The target was a DinB-like domain-containing protein from the Terrabacteria group.

Target sequence: MESRDLLLTAFDNVEESVRGALDGVDPALLTVRLDPDANTIAWLVWHLTRVQDDHVAEVAGVEQAYTDAGWADRFALPFPPSAHGYGFSSADVGRTDITDPQLLVDYHADVHRRTAEFLRTLSAADLDRVVDERWDPPVTLGVRLLSVIGDDLQHAGQAALLRGLLERR

Starting minibinder sequence: MTPEEIDAEIDRLLERLFGLRTAEEFLEFMLLSLLPFFKRHPEAQAEFLRRLAEQYPKRDNALVDQVFGPALRDQ

Co-folded model of the target and the binder:
Amino acid sequence: MESRDLLLTAFDNVEESVRGALDGVDPALLTVRLDPDANTIAWLVWHLTRVQDDHVAEVAGVEQAYTDAGWADRFALPFPPSAHGYGFSSADVGRTDITDPQLLVDYHADVHRRTAEFLRTLSAADLDRVVDERWDPPVTLGVRLLSVIGDDLQHAGQAALLRGLLERR
Amino acid sequence: MTPEEIDAEIDRLLERLFGLRTAEEFLEFMLLSLLPFFKRHPEAQAEFLRRLAEQYPKRDNALVDQVFGPALRDQ
């Protein structure tokens, strides 16, 4: 199995996890905090999707879906369109006021489709190209894509856990 | 699997993770071991990641740092 096919499978699993975390969720739970500084389901899913969108678009050399397909306007969040949630304060997490689970699902689905399209263009040699010299060793395209998958899994797992805890209260 | 067996498997998978040395090994581990485990035991995913976050600052692995480090430091 080529590394491209393994990457496609990994991003398919990420989308399944996102859909599972949001399927049938009470919209009121999306912005609930377990404590004053806790992340929310809304922020977790928005953030992971923003990171994937931003990072994949960068290495593909294209405009990200958030700005290209009007998602920024549809979310209408009080942040610049370039924001992806890294380094957000507790207050900024609270201002990530997304109460429509379908909006999150649809945005992620668009980003996933675009990710899959990009991945299908890749050869094995492409994955070894350096995309970030600021690291030691330098980060290759393959490692960058793995880092996006890792980020996605962390935040999707947190969203699923948080939902379960909230539903048991 | 029993809860005890799942718990032991989480630790075994973490030890394998910190032993990986190449991007190819990492990709194969994620797809052939880690993601199938999470699919069979969805309840284990969050606990695996919680233990990873706990161990990451104490362990030295450049590939784990490149793959997970940015998100782990963001928390």

All structures and effects on binding below were computed, not measured, and are at best reasonable estimates.

## Trial 1: p.Leu31Glu

In the starting design, which served as the first reference, Leu31 on binder helix 2 lay against target Leu6. Replacing it with glutamate was expected to leave affinity about the same, so the reference stood. Glu31 touched target Leu6 and Thr9, while binder contacts with target Ser147 and His47 disappeared elsewhere. The carbon stem of glutamate may have supplied enough packing to stand in for leucine.

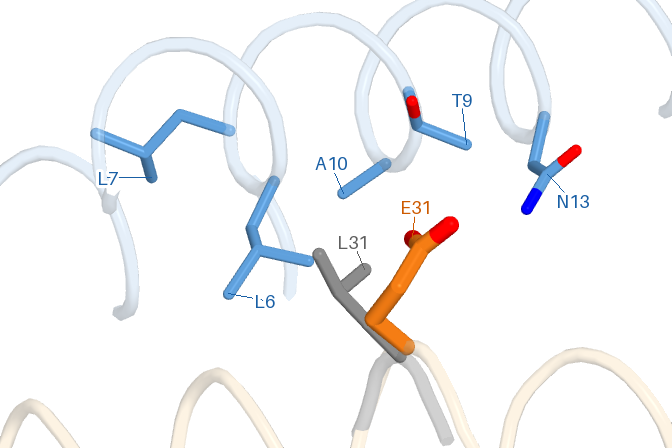
The p.Leu31Glu substitution near target Leu6, Thr9 and Ala10, with the old side chain gray, the new one orange and target residues blue. Only one of the repeated predictions is pictured each time, with dashes for its possible hydrogen bonds; only those that persist from model to model count as bonds in the text.

## Trial 2: p.Ala71Arg

Ala71, on binder helix 4, rested against target Asp151. Arginine here made no appreciable difference to expected affinity and was not kept. It formed a salt bridge with Asp151 and reached target Ser147, but binder Val67 lost Ser147 and binder Asp74 lost its hydrogen bond to target His47. Those losses, or the cost of stripping water from charged groups, may have offset the new pairing.

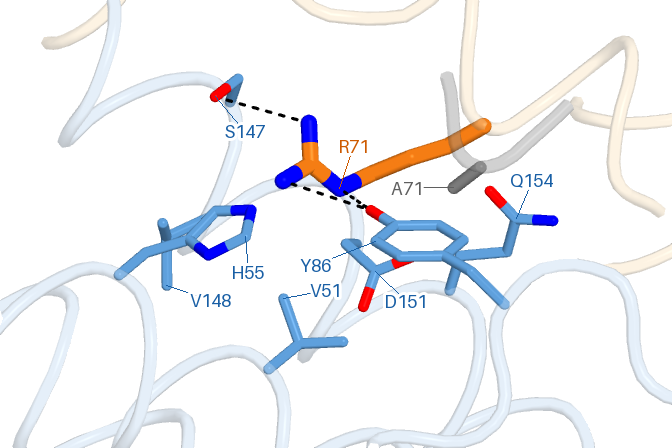
The p.Ala71Arg substitution with target Ser147, Asp151 and Gln154.

## Trial 3: p.Leu31Tyr

Binder Leu31, the neighbor of target Leu6, was exchanged for a large aromatic residue. Affinity was expected to hold steady, and the reference retained leucine. Tyr31 spread across target Met1, Leu6 and Thr9, which suggested that covering more of this surface was worth little.

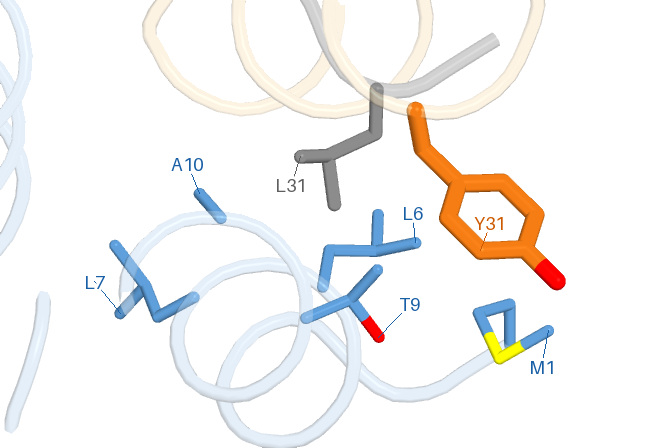
The p.Leu31Tyr substitution beside target Met1, Leu6 and Thr9.

## Trial 4: p.Leu72Ser

Leu72 on binder helix 4 leaned on target Gln154. Its substitution by the small, polar serine was predicted to be neutral and was not carried forward. Ser72 only grazed target Tyr86. Elsewhere, the binder gained contacts with target Leu6 and Pro137 and lost others with Asp151 and Gly87. Either the leucine contributed little or these shifts made up for it.

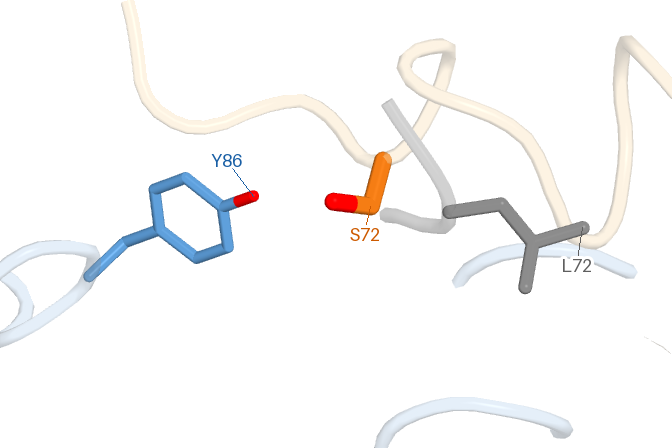
The p.Leu72Ser substitution near target Tyr86, with the old binder laid onto the new pose.

## Trial 5: p.Val67Leu

Val67 on binder helix 4 sat against target Leu146 and Ser147. Lengthening it to leucine was expected to reduce affinity, so valine stayed. The variant could not be placed reliably on the target, leaving no new contacts to interpret. One possibility was that the space suited only a compact side chain.

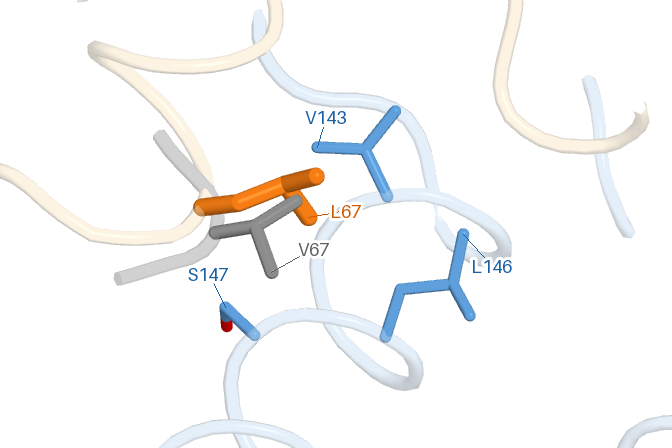
The p.Val67Leu substitution with target Val143, Leu146 and Ser147.

## Trial 6: p.Phe26Met

Phe26 on binder helix 2 made only glancing contact with target Leu146. Methionine in its place was expected to enhance affinity, and this variant became the reference. Met26 settled against Leu146, although binder Val67 lost target Ser147 and binder Phe68 lost target Gly150. A flexible, unbranched side chain could probably fit this hydrophobic surface more closely than a rigid ring.

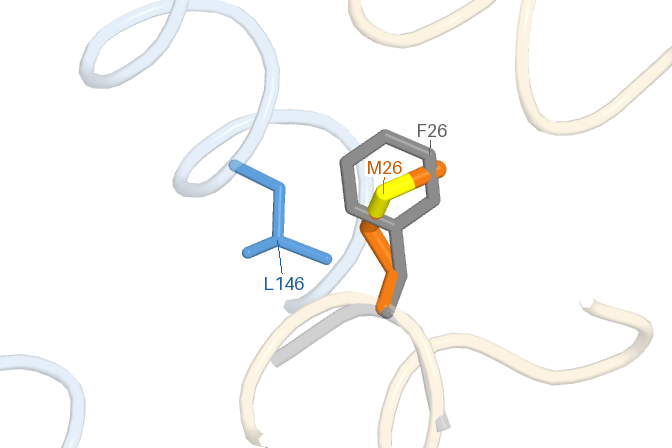
The p.Phe26Met substitution next to target Leu146.

## Trial 7: p.Leu35Met

In the new reference, Leu35 on binder helix 2 contacted target Asn13 and Leu153. Substituting methionine was expected to enhance affinity greatly, and Met35 joined Met26 in the reference. It kept both contacts and reached target Ala10, while binder Phe68 regained target Gly150. Methionine's longer reach may have improved the fit between the target helices. However, the starting design had made these same contacts with leucine, so they did not fully explain the size of the gain.

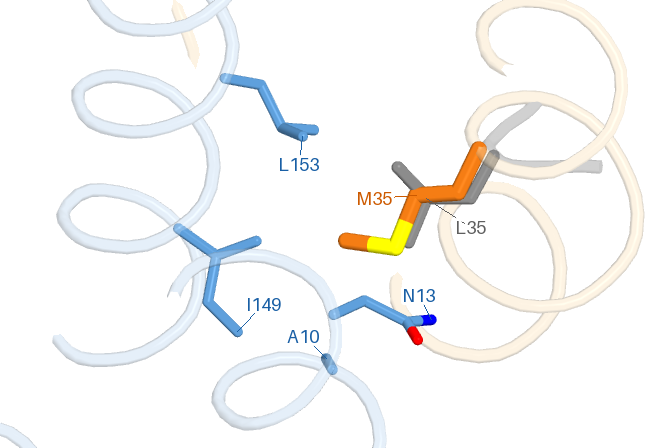
The p.Leu35Met substitution among target Ala10, Asn13, Ile149 and Leu153.

## Trial 8: p.Leu49Phe

Leu49 on binder helix 3 lay against target Gln154. A phenylalanine here was expected to enhance affinity, and it entered the reference alongside both methionines. The ring covered target Leu153 as well as Gln154, and binder Ala46 came back into contact with target Leu161. The broader side chain likely buried more nonpolar surface around Leu153, which binder Met35 also touched.

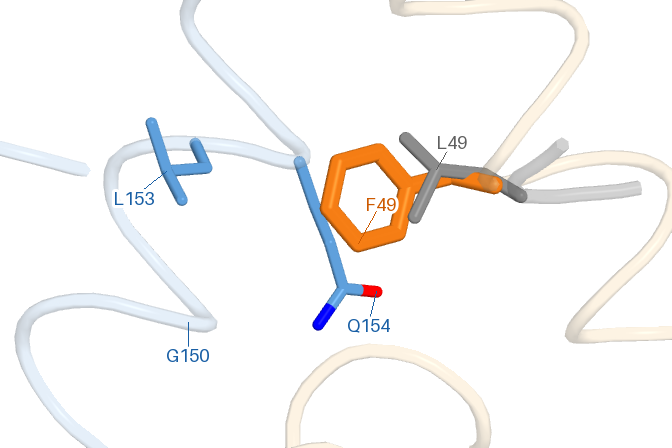
The p.Leu49Phe substitution with target Gly150, Leu153 and Gln154.

## Trial 9: p.Val67Phe

Binder Val67, now in contact with target Leu146 alone, was changed to phenylalanine. This was expected to reduce affinity sharply, and the substitution was discarded. No trustworthy model of the complex emerged. Because leucine had also fared poorly here, crowding by larger side chains was a plausible cause, though no contacts could confirm it.

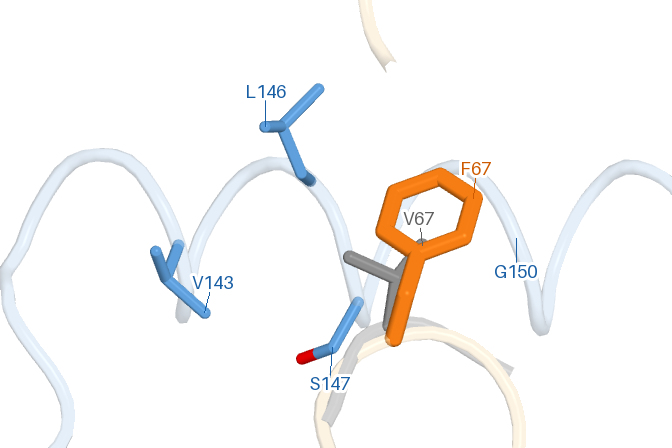
The p.Val67Phe substitution with target Val143, Leu146, Ser147 and Gly150.

## Trial 10: p.Leu31Val

By this point, binder Leu31 touched target Leu6, Thr9 and Ala10. Shortening it to valine left expected affinity essentially unchanged, and the reference stood. Val31 met the same residues, while binder Met30 gained target Leu146 and binder Gln75 formed a hydrogen bond to target His155. A smaller hydrophobic group apparently served this patch equally well.

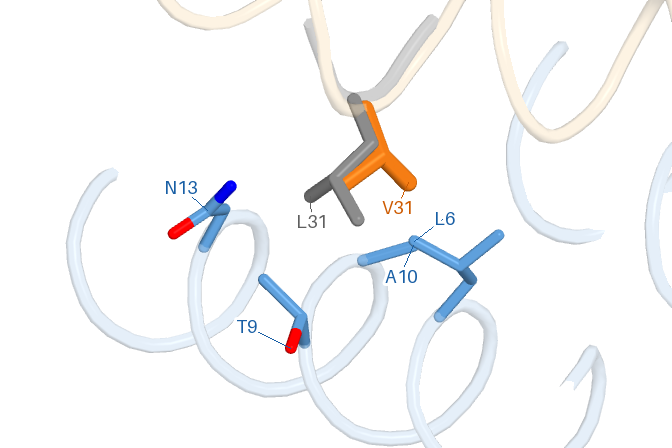
The p.Leu31Val substitution beside target Leu6, Thr9 and Ala10.

## Trial 11: p.Gln45His

Gln45 on binder helix 3 made a hydrogen bond to the backbone of target Leu153 and lay over Gly157. Histidine was predicted to give similar affinity and was not adopted. It preserved both interactions and added target Gln154 and Leu161, though binder Ala46 lost Leu161. Other binder residues picked up target Leu153 and Pro137. Both side chains can donate a hydrogen bond, which may have mattered more than the extra packing.

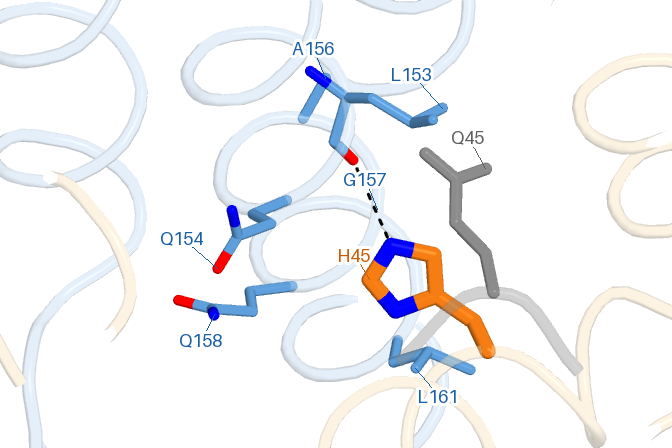
The p.Gln45His substitution near target Leu153, Gln154, Gly157 and Leu161.

## Trial 12: p.Met35Glu

Binder Met35, which spanned target Ala10, Asn13 and Leu153, was replaced by glutamate. The change was expected to reduce affinity, so the reference kept methionine. Glu35 still touched Asn13 and Leu153 and gained a hydrogen bond to Asn13, but it lost Ala10. That bond probably could not repay the lost packing and the cost of placing a charge in largely nonpolar surroundings.

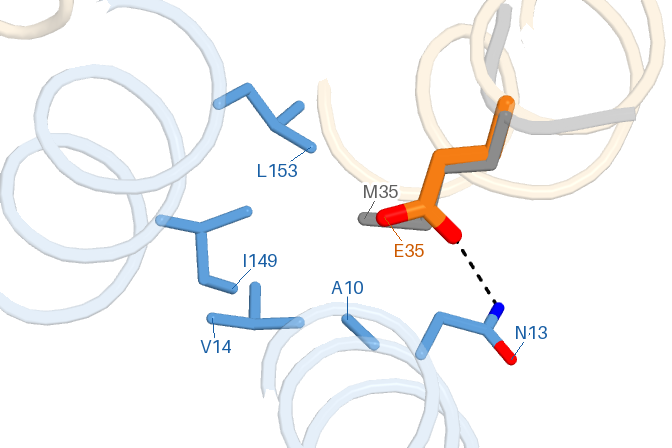
The p.Met35Glu substitution among target Ala10, Asn13, Val14 and Leu153.

## Trial 13: p.Glu28Asp

Glu28 on binder helix 2 just brushed target Leu6. With the shorter aspartate, affinity was expected to stay level, and the reference did not change. Asp28 was similarly marginal to Leu6. Keeping the same charge at the fringe of the interface presumably altered little for the target.

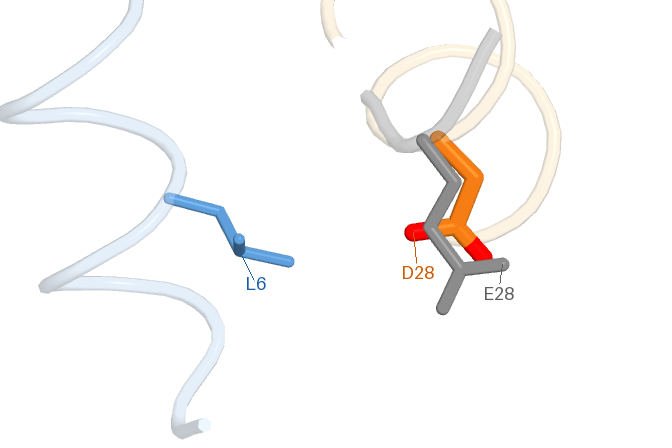
The p.Glu28Asp substitution near target Leu6.

## Trial 14: p.Leu72Phe

Binder Leu72, still resting on target Gln154, was swapped for phenylalanine. No clear shift in affinity was predicted, and leucine was retained. Phe72 met Gln154 and found no further partner. Unlike the ring at binder position 49, it seemed to have no additional hydrophobic surface within reach.

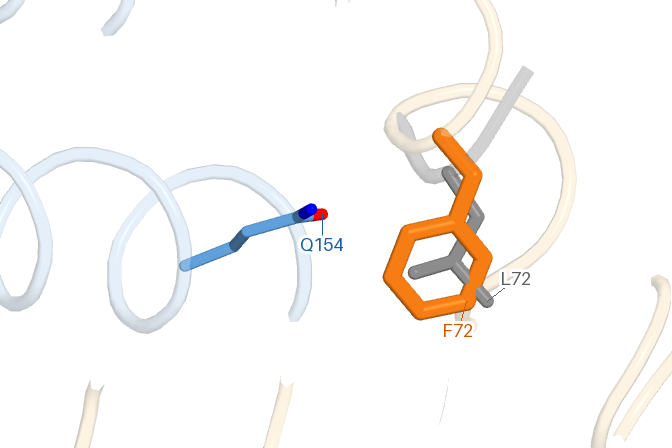
The p.Leu72Phe substitution next to target Gln154.

## Trial 15: p.Leu31Ser

Serine replaced binder Leu31, which had covered target Leu6, Thr9 and Ala10. The substitution was expected neither to enhance nor to reduce affinity noticeably, and it was set aside. Ser31 retained only Leu6, which binder Leu32 now also touched, and binder Gln75 gained a hydrogen bond to target His155. Together with the glutamate, tyrosine and valine variants, this implied that position 31 was insensitive to both size and polarity.

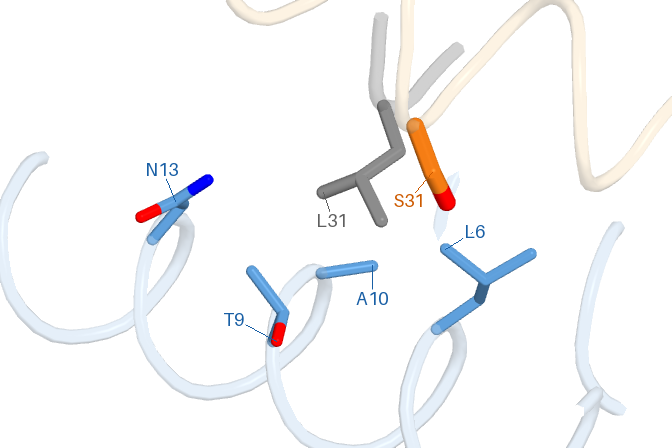
The p.Leu31Ser substitution with target Leu6, Thr9 and Ala10.

## Trial 16: p.Ala23Gln

Ala23 on binder helix 2 scarcely reached target Val143 and Leu146. Extending it to glutamine had a negligible effect on expected affinity, so alanine remained. Gln23 lay against Val143 and formed hydrogen bonds with target Asp128, Thr140 and the backbone of Leu127. These may simply have replaced bonds to water, while also restraining a flexible side chain.

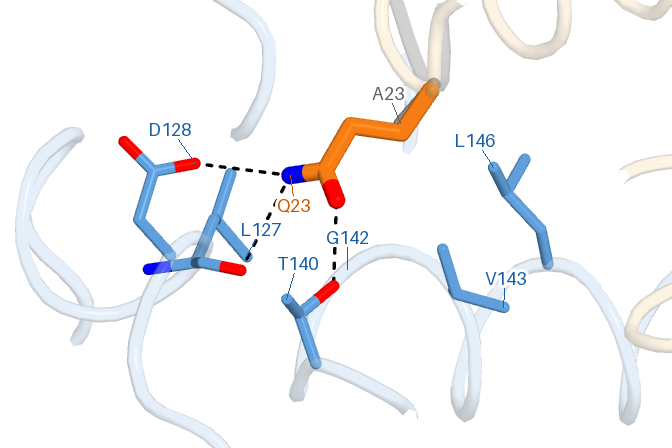
The p.Ala23Gln substitution near target Leu127, Asp128, Thr140 and Val143.

## Trial 17: p.Leu72Ile

Binder Leu72, in contact with target Gln154, was changed to its isomer isoleucine. Predicted affinity was comparable, and the reference stood. Ile72 only skimmed Gln154. As with serine, loosening this contact carried no evident cost, suggesting that it contributed little.

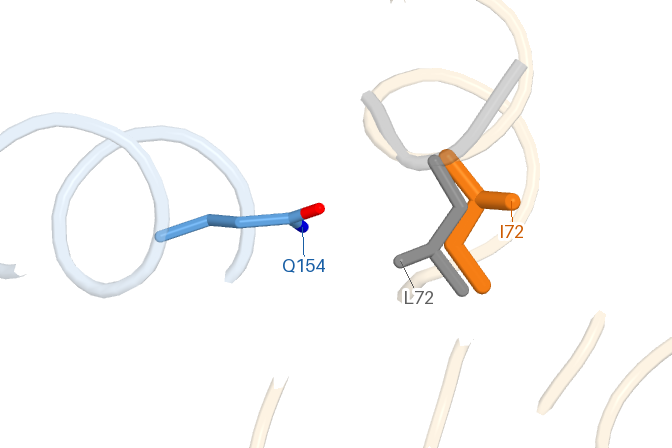
The p.Leu72Ile substitution beside target Gln154.

## The final design

The best design was the reference established in trial 8, carrying p.Phe26Met, p.Leu35Met and p.Leu49Phe. Together, these substitutions were expected to enhance affinity greatly over the starting design, and the interface was modelled with confidence.

Final sequence: MTPEEIDAEIDRLLERLFGLRTAEEMLEFMLLSLMPFFKRHPEAQAEFFRRLAEQYPKRDNALVDQVFGPALRDQ

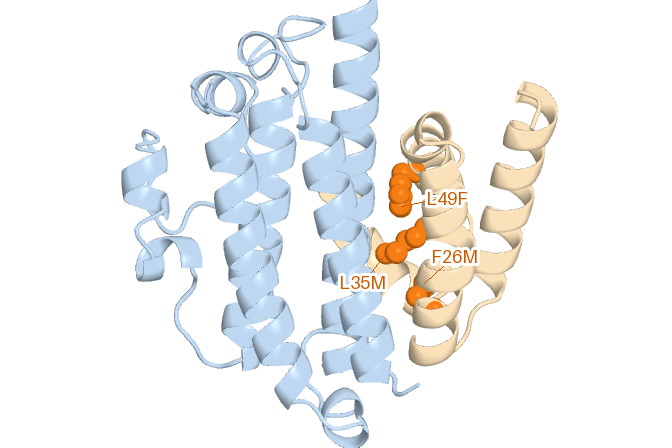
The whole final complex, with the target pale blue, the binder pale orange and the side chains that differ from the start as orange spheres.

The predictions favored well-fitted hydrophobic side chains along the target helix bearing Leu146 and Leu153 and the neighboring helix bearing Ala10. On the binder, this meant methionine at position 26 against target Leu146, methionine at 35 across Ala10, Asn13 and Leu153, and phenylalanine at 49 over Leu153 and Gln154. Binder position 67 did best with the compact valine, while position 45 accepted either glutamine or histidine as a hydrogen-bond partner for the target backbone.

The modelled interface also included binder Leu27 against target Leu6, Leu7 and Leu146, binder Lys39 paired with target Glu16, binder Gln66 beside target Trp135, and binder Asp74 bonded to target His47 and Gly87. These positions were not varied, so their importance remained untested.

The predictions argued against enlarging binder Val67 or putting a negative charge at position 35. They were indifferent to the substitutions tried at binder positions 23, 28, 31, 71 and 72, even those that added hydrogen bonds or a salt bridge. What they favored was nonpolar packing of the right shape at positions 26, 35 and 49.